Designing an antibody against a MerR family regulator

The target is a MerR family transcriptional regulator from Bacilli: MSYSVHEAAHKVGLTPYAVRYYDDNGMLPYVKRDANNNRIFNDIDLEWLQIIVCLRETGMPLKEIQHYLTLVQQGKQTVPERYQIMLKQQQKTLHEITELKQHLRTINRKVSHYAEILANDEPDSYEPTNLQNMEQNRVEEL

The starting antibody Fv, with its heavy chain (HC) and light chain (LC) each numbered sequentially: VH: EVQLVESGGGLMRPGGSLKLSCAASGFIFDDDGMSWVRQTPEKRLEWVAYISALEGTAYYADTEKGRFTISRDNAKNTLYLQLSSLKIEDTAMYYCVRNEVFHDGLSYWGQGTSVTVSS VL: DIKMTQSPSSMYASLGERVTFTCKASQDIYDELSWFQQRPGKSPKTLIYRASRLHDGVPSRFSGSGSGQDYSLTISSLEYEDMGVYFCLQTYEYPLTFGGGTKLELK

Here is the predicted structure of the unmutated complex.
């Protein structure tokens, strides 16, 4: 299958600007041009784009991605180095997930707290004015 | 903090040449494309040129093709614009602009450097 | 080249008013449209990318909309600091092209 820039971008979840950006940086060495100099993508180019997007969106610098892709083109003798690059990226990504999960625990507690207030029609116990009113109301109940 | 500091502007006669520079800091320079954009005395914005981060792939506005050359030195975190065969209509404020892929282009602007071409 | 048309060239509005800017492309640009603000004496500042996405640090009173050839920028409640000139830019294809700008002035 052959794809235009627009079609390729759509299939991988990018804009045409982003697809051209990666090609203009030498990251898509097999992308061809038609007689009018328009880019033509095939399914292999789309797989290549998906790897680039994954690495970029998990924080890998362009120069490191370019290096990785060069190693891929060089064949099986570079597999050990490619493996180490991906292990490092895996650990970086796992660290980021762990940090987000810690923040999610705090957010979950607040969601549960406010859901309880809403379900039971309770006053907001953390509002500074409400804290003062709660002390005064306790005295009046006596 | 992202900083883009242009320099090298000045007063020139028609037919002259000038080289603009832009010092970049606060981001990974060789992760991003860069552009020059100019603002005319009538306050119109005109995109002038673009250069890719790593491969030196360049695009130029049609009216500037052949007269201007965009380049970059990634070791020095510096963007350049060589202006040649200057015309009176090249009079403008020239901005250095960072092109981020996640923002689909022109994301951060410098303060500009002034170029005046008069006889 | 893709022509970008902004109208009107200037407009007047009062503080707190809802303000809408328009930008028309000469062809479909598939949401590859950015909006910039230039306050008096300042460099342009990016407000909106990809037609509707807020750039970092831009107040939520700004919003972008549109598709195809027709795009809009809206300020929900005008503030004094919003005075300046507003530009659109298409990033769909090279050469990149700006609209002519709309100047926003206080009534």
């Amino acid at each position: 299958m052959s794809y235009s820039v627009h079609e390729a971008a759509h299939k991988v979840g990018l804009t045409p600007y982003a697809v051209r950006y990666y090609d203009d940086n030498g990251m898509l060495p097999y992308v061809k041009r038609d007689a009018n100099n328009n880019r033509i993508f095939n399914d292999i180019d789309l797989e290549w784009l998906q790897i680039i997007v994954c690495l970029r969106e998990t924080g890998m610098p362009l120069k490191e991605i370019q290096h990785y892709l060069t190693l891929v083109q060089q064949g099986k003798q570079t597999v050990p180095e490619r493996y180490q690059i991906m292990l490092k990226q895996q650990q970086k990504t796992l660290h980021e997930i762990t940090e987000l999960k810690q923040h999610l625990r705090t957010i979950n507690r607040k969601v549960s707290h406010y859901a309880e207030i809403l379900a039971n029609d309770e006053p907001d116990s953390y509002e500074p004015t409400n804290l003062q009113n709660m002390e005064q109301n306790r005295v009046e109940e006596l | 903090e992202v900083q883009l500091v242009e320099s090298g502007g000045g007063l020139m006669r028609p037919g002259g040449s000038l080289k603009l520079s832009c010092a970049a800091s606060g981001f990974i320079f060789d992760d991003d494309g860069m552009s020059w954009v100019r603002q005319t005395p009538e306050k119109r914005l005109e995109w002038v040129a673009y250069i890719s981060a790593l491969e030196g792939t360049a695009y130029y506005a049609d009216t500037e093709k052949g007269r201007f050359t965009i380049s970059r030195d990634n070791a020095k975190n510096t963007l350049y614009l060589q202006l040649s065969s200057l015309k009176i209509e090249d009079t403008a404020m020239y901005y250095c602009v960072r092109n981020e892929v996640f923002h689909d282009g022109l994301s951060y602007w410098g303060q500009g450097t002034s170029v005046t071409v008069s006889s | 080249d893709i022509k970008m048309t902004q109208s009107p060239s200037s407009m007047y509005a009062s503080l707190g008013e809802r303000v809408t800017f328009t930008c028309k492309a000469s062809q479909d640009i598939y949401d590859e449209l950015s909006w910039f603000q230039q306050r008096p004496g300042k460099s342009p500042k990016t407000l909106i990318y990809r037609a509707s996405r807020l750039h970092d640090g831009v107040p939520s009173r700004f919003s972008g909309s549109g598709s195809g050839q027709d795009y809009s920028l809206t300020i929900s409640s005008l503030e004094y600091e919003d005075m300046g000139v507003y530009f659109c830019l298409q990033t769909y294809e090279y050469p990149l092209t700006f609209g002519g700008g709309t100047k926003l002035e206080l009534k």

Every structure and every effect on binding described here is a computer prediction, not a measurement.

The first variant changes HC Leu54 to Asn and HC Gly105 to Leu, and it ranks far below the starting design. HC Leu54 rests against target Leu62 and Gln66, while HC Gly105 just grazes target Tyr17. The variant cannot be placed reliably on the target. A lost hydrophobic contact or added bulk could each be responsible, and the start remains the working design.

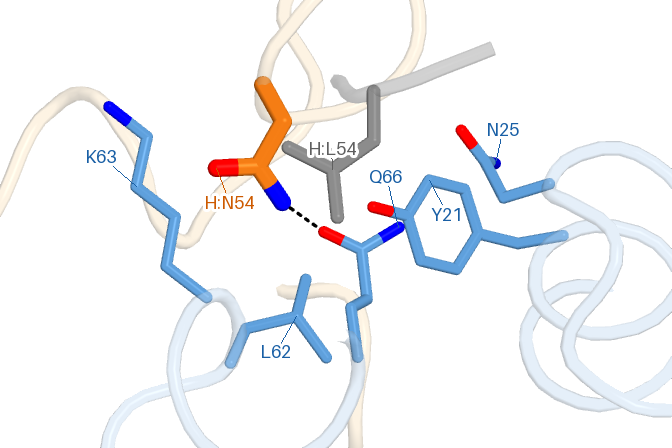
HC Leu54 to Asn near target Asn25, Leu62 and Gln66, with the old side chain in gray, the new one in orange and target residues in blue. These views use one predicted model apiece and draw its polar contacts as dashes; a bond that most other predictions lack is treated as absent in the text.

Changing HC Gly33 to Asp, LC Glu32 to Asp and LC Arg50 to Ile brings a large predicted loss. LC Glu32 lies against target Thr15 and Pro16 and hydrogen bonds to the backbone of target Tyr17, which the shorter Asp may not reach. LC Arg50 also contacts target Thr15, and HC Gly33 sits near target Tyr21. With no dependable model of the new complex, the cause stays open.

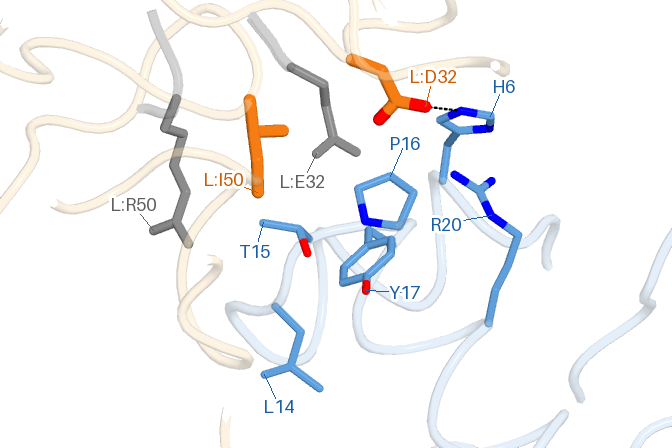
LC Glu32 to Asp and LC Arg50 to Ile beside target Thr15, Pro16 and Tyr17.

HC Val101 to Glu and HC Phe102 to Arg together give a predicted gain. HC Glu101 keeps valine's contacts with target Ala18 and Tyr21, then reaches further to hydrogen bond with target Tyr22 and form a salt bridge with target Arg56. A carboxylate is a natural partner for that hydroxyl and positive charge. HC Arg102 gives up phenylalanine's contacts with target Arg56 and Glu57 and finds no lasting partner. Nearby, the backbones of HC Asp31 and HC Gly33 gain hydrogen bonds to target Arg56 and Tyr21, respectively. Neither replacement is tested alone, and both enter the working design.

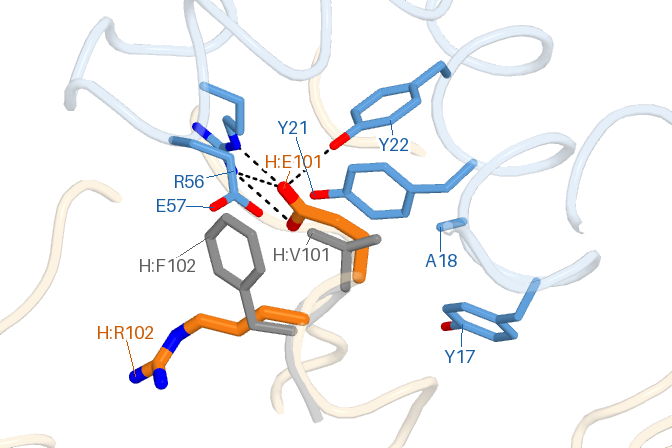
HC Val101 to Glu and HC Phe102 to Arg with target Tyr21, Tyr22, Arg56 and Glu57.

A variant with HC Glu55 to Ile, HC Thr57 to Ile and HC Tyr59 to Thr scores far below the working design. The original residues all make hydrogen bonds: HC Glu55 to target Gln66, HC Thr57 to the backbone of target Asp24, and HC Tyr59 to its side chain. Isoleucine has no polar group to offer and threonine is much shorter than tyrosine, which may be why no clear binding arrangement emerges.

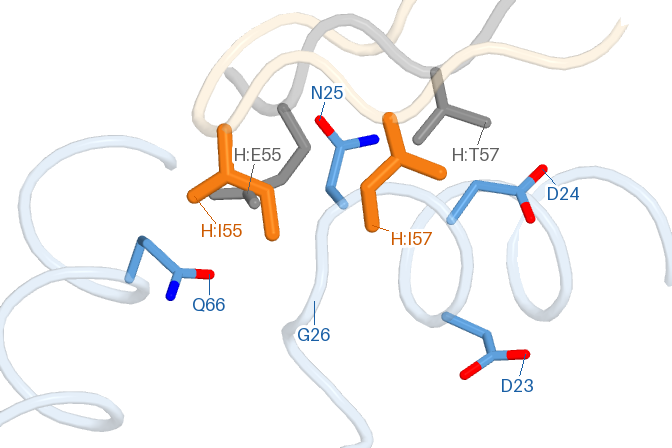
HC Glu55 to Ile and HC Thr57 to Ile near target Asp24, Asn25 and Gln66.

Pairing HC Glu55 to Gln with HC Glu101 to Pro produces a large predicted loss. HC Gln55 stays against target Asn25 and Gly26 but drops the hydrogen bond to target Gln66. HC Pro101 still meets target Ala18 and Tyr21, without the polar links to target Tyr22 and Arg56. The recently gained backbone bonds of HC Asp31 and HC Gly33 disappear, as does the bond from LC Glu32 to target Tyr17. Proline's rigid backbone may contribute to this wider disturbance.

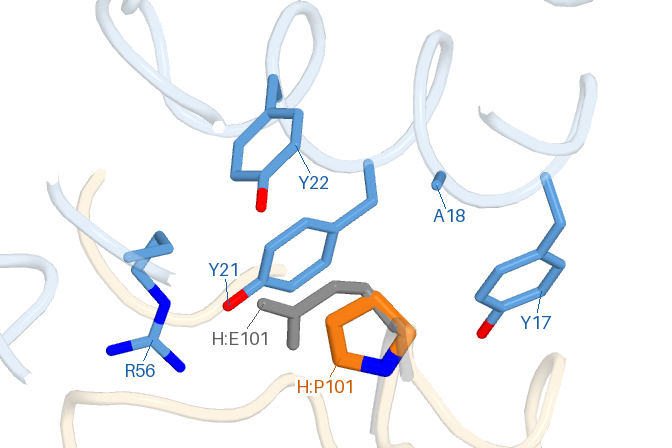
HC Glu101 to Pro among target Ala18, Tyr21, Tyr22 and Arg56.

With HC Thr57 to Val and HC Gly105 to Asp, the design ranks far lower. Valine is shaped like threonine and still touches target Asp24, but it lacks the hydroxyl to bond with that residue's backbone. HC Asp105 makes no consistent contact. HC Glu101 trades contact with target Ala18 for closer packing against target Arg56, and the same backbone bonds of HC Asp31 and HC Gly33 are lost. The missing hydroxyl and the loss of a flexible glycine are both plausible causes.

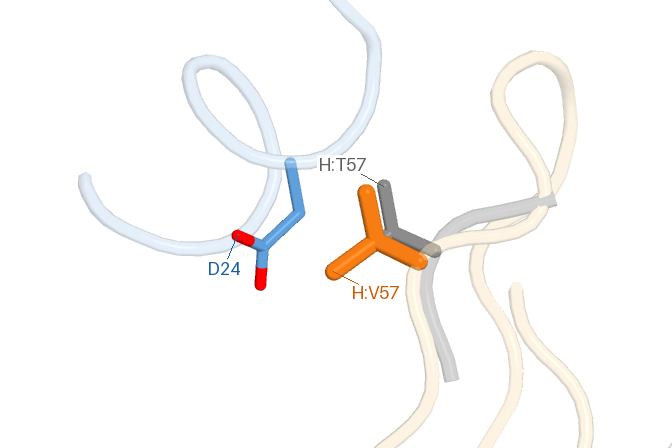
HC Thr57 to Val next to target Asp24.

LC Tyr30 to Asn and LC Arg50 to Thr lead to a large predicted loss. LC Asn30 still meets target His6, but LC Thr50 only brushes target Thr15, so the smaller side chains probably cover this edge less well. LC Glu32 gains a salt bridge to target Arg20. Against that, HC Asn99 loses its hydrogen bond to target Tyr17, and the backbone bonds of HC Asp31 to target Arg56 and HC Gly33 to target Tyr21 go too.

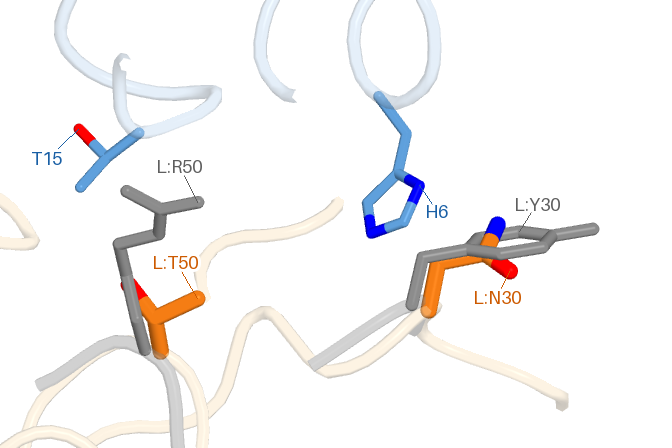
LC Tyr30 to Asn and LC Arg50 to Thr by target His6 and Thr15, with the old binder laid onto the new pose.

The next variant combines HC Gly33 to Asp, HC Leu54 to Arg and HC Tyr59 to Phe, and scores far below the working design. Its position on the target is uncertain, so only the old contacts offer clues. HC Leu54 lies against target Leu62, Lys63 and Gln66, where arginine would put a positive charge beside the lysine. HC Phe59 lacks the hydroxyl that bonds to target Asp24, and HC Asp33 might crowd target Tyr21.

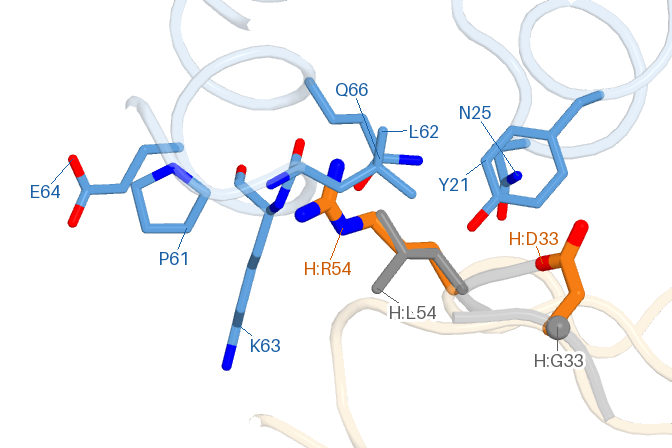
HC Leu54 to Arg and HC Gly33 to Asp near target Tyr21, Leu62 and Lys63, with the variant laid onto the earlier design's pose.

Changing HC Asn99 to Asp, HC Glu101 to Val and LC His55 to Asn leaves the ranking about level, and the working design is kept. HC Asp99 preserves the hydrogen bond to target Tyr17, and LC position 55 has no stable contact either way. HC Val101 nestles against target Tyr17, Ala18 and Tyr21 but gives up target Tyr22 and Arg56. Glutamate's polar links therefore look dispensable, unless the other replacements compensate. The backbone bonds gained by HC Asp31 and HC Gly33 vanish here as well, so their absence alone is unlikely to explain the earlier losses.

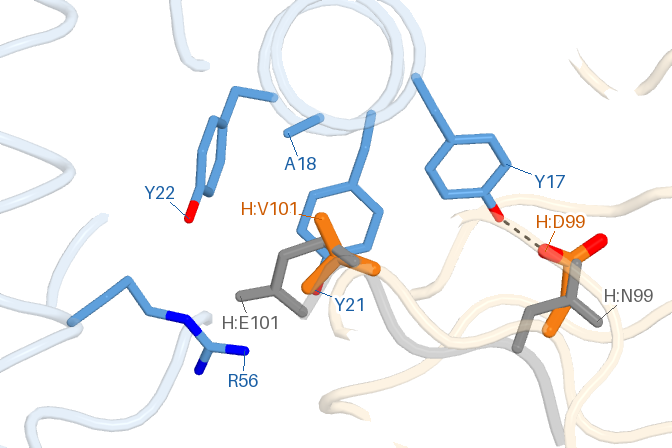
HC Glu101 to Val and HC Asn99 to Asp with target Tyr17, Ala18, Tyr21 and Tyr22.

HC Ala53 to Thr, HC Glu101 to Trp and LC Tyr94 to Phe send the design far down the ranking. In the working design, the backbone of HC Ala53 bonds to target Asn25, and LC Tyr94 skims target Tyr17 and Arg20. Tryptophan may be too bulky for the space among target Ala18, Tyr21 and Tyr22, though there is no trustworthy structure to confirm it.

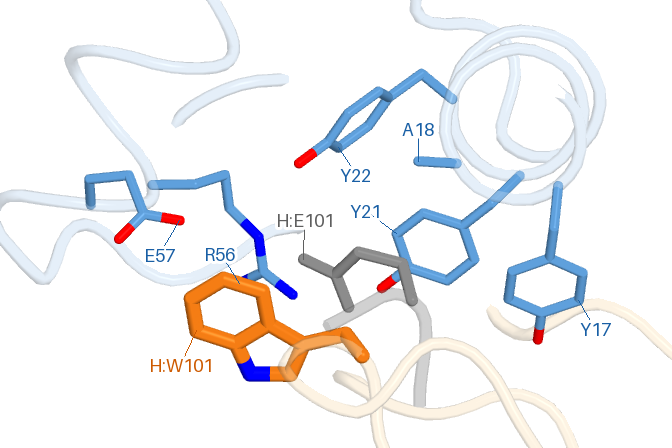
HC Glu101 to Trp beside target Ala18, Tyr21, Tyr22 and Arg56.

Taking HC Asp32 to Tyr, HC Tyr50 to Val and HC Ser52 to Lys results in a large predicted loss. HC Ser52 tucks against target Asp24 and hydrogen bonds to its backbone, a close fit that a long lysine would probably spoil despite its complementary charge. HC Asp32 and HC Tyr50 touch target Tyr21 only lightly, but they may help shape the binding loops. No convincing complex is predicted.

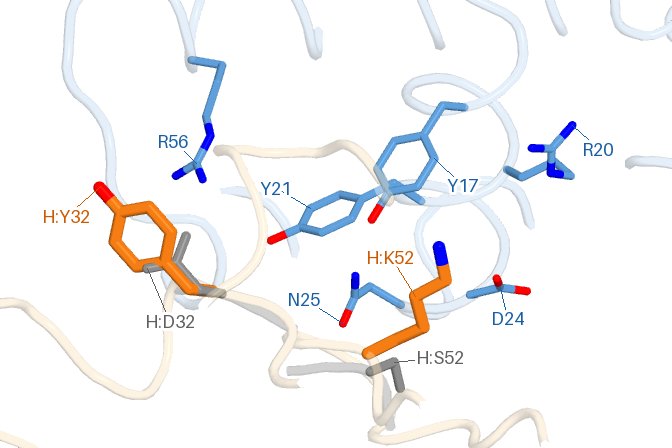
HC Ser52 to Lys and HC Asp32 to Tyr near target Tyr21 and Asp24, with the variant laid onto the earlier design's pose.

A variant carrying HC Tyr59 to Asp, LC Tyr30 to His and LC Glu93 to Gln ranks far lower. It has no well-defined placement on the target. HC Asp59 would put a negative charge where tyrosine donates a hydrogen bond to target Asp24, a likely mismatch. The LC replacements, by target His6 and Arg20 respectively, may also contribute.

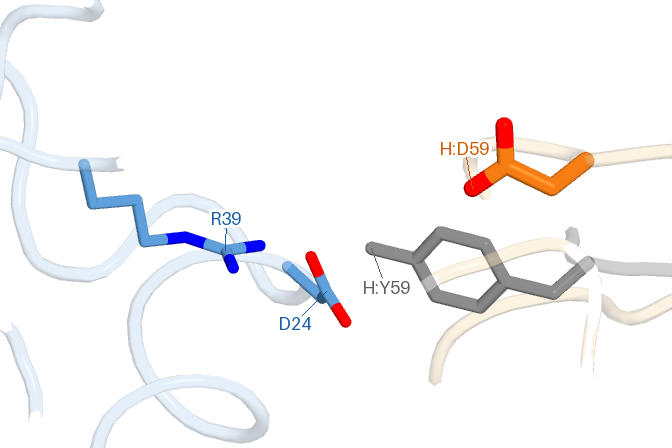
HC Tyr59 to Asp with target Asp24 and Arg39.

HC Glu101 to Gln with LC Tyr94 to Val scores far below the working design. Neutral glutamine cannot form the salt bridge to target Arg56, but neither can the valine that was tolerated there. That raises suspicion about LC Tyr94, which may matter more than its faint contacts suggest. The modelled complex is too uncertain to settle the question.

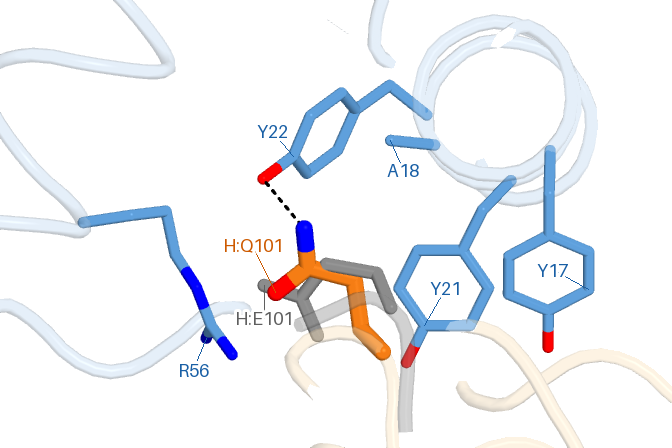
HC Glu101 to Gln near target Tyr21, Tyr22 and Arg56.

Combining HC Ala53 to Thr, HC Gly105 to Ser and LC Arg50 to His gives a large predicted loss. The local contacts do little to explain it: HC Thr53 keeps the backbone bond to target Asn25, LC His50 still meets target Thr15, and HC Ser105 loses only a glancing touch on target Tyr17. Elsewhere, HC Tyr50 takes over from HC Asn99 in bonding to target Tyr17, HC Glu55 gains contact with target Asp24, and HC Asp31 and HC Gly33 lose their added backbone bonds. This suggests a shift in how the loops sit.

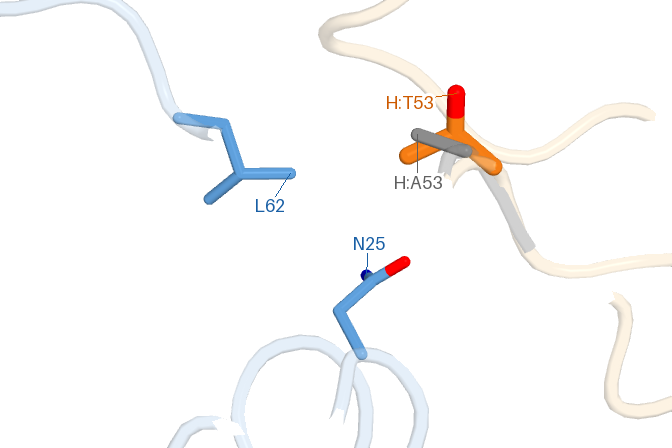
HC Ala53 to Thr beside target Asn25 and Leu62.

With HC His103 to Arg, HC Asp104 to Ser and LC His55 to Asp, the variant ranks higher and becomes the working design. HC Ser104 keeps the hydrogen bond to target Thr15, while its packing moves from that residue to target Tyr17. A small neutral hydroxyl may suit this spot better than a carboxylate. HC position 103 and LC position 55 make no persistent target contact before or after, but they could act indirectly, so the gain belongs to the set.

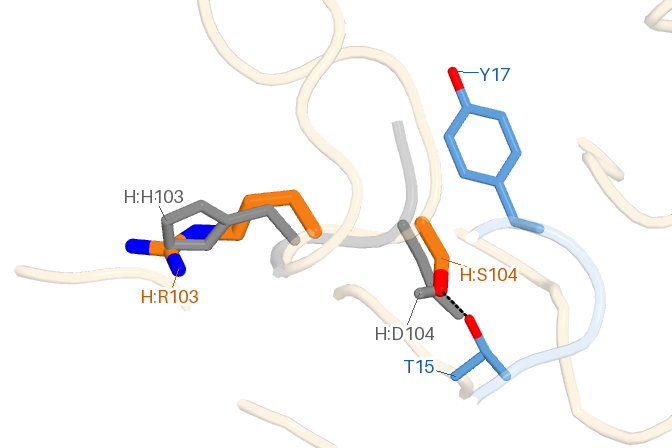
HC Asp104 to Ser and HC His103 to Arg with target Thr15 and Tyr17.

The best design overall ranks far above the start and has a confidently predicted interface. It carries HC Val101 to Glu, HC Phe102 to Arg, HC His103 to Arg, HC Asp104 to Ser and LC His55 to Asp.

Its sequence is: VH: EVQLVESGGGLMRPGGSLKLSCAASGFIFDDDGMSWVRQTPEKRLEWVAYISALEGTAYYADTEKGRFTISRDNAKNTLYLQLSSLKIEDTAMYYCVRNEERRSGLSYWGQGTSVTVSS VL: DIKMTQSPSSMYASLGERVTFTCKASQDIYDELSWFQQRPGKSPKTLIYRASRLDDGVPSRFSGSGSGQDYSLTISSLEYEDMGVYFCLQTYEYPLTFGGGTKLELK

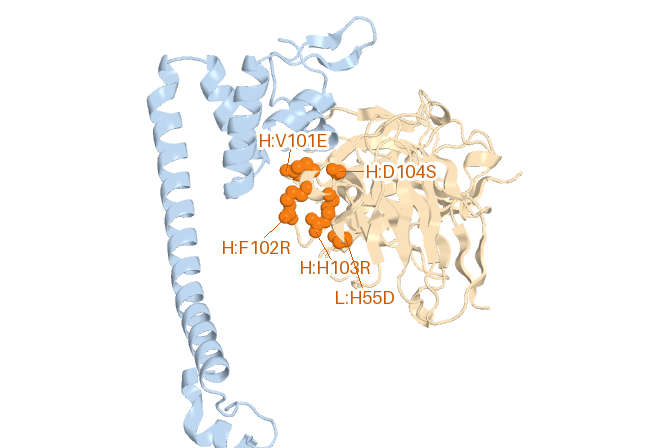
The whole final complex, with the target in pale blue, the binder in pale orange and side chains that differ from the start as orange spheres.

For this target, the predictions favor a binder that meets target Asp24 with hydroxyl groups, from HC Ser52, Thr57 and Tyr59. Alongside them, they favor hydrophobic HC Leu54 against target Leu62, HC Glu55 bonding to target Gln66, and acidic HC Asp31 paired with target Arg56. HC position 101 suits a modestly sized side chain against target Ala18 and Tyr21: glutamate adds links to target Tyr22 and Arg56, though valine does about as well in one combination. Around target Thr15 to Tyr17, the preferred pattern is small polar residues at HC positions 99 and 104, supported by LC Glu32, Arg50 and Tyr92, with LC Tyr30 covering target His6.

Because replacements always come in groups, the cautions are inferences. The predictions argue against removing the hydroxyls around target Asp24, putting polar or charged residues at HC position 54, and placing proline or tryptophan at HC position 101. They also favor keeping HC Gly33, HC Ala53, HC Gly105 and LC Tyr94, which offer little side-chain contact with the target, yet every variant that alters one ranks far lower.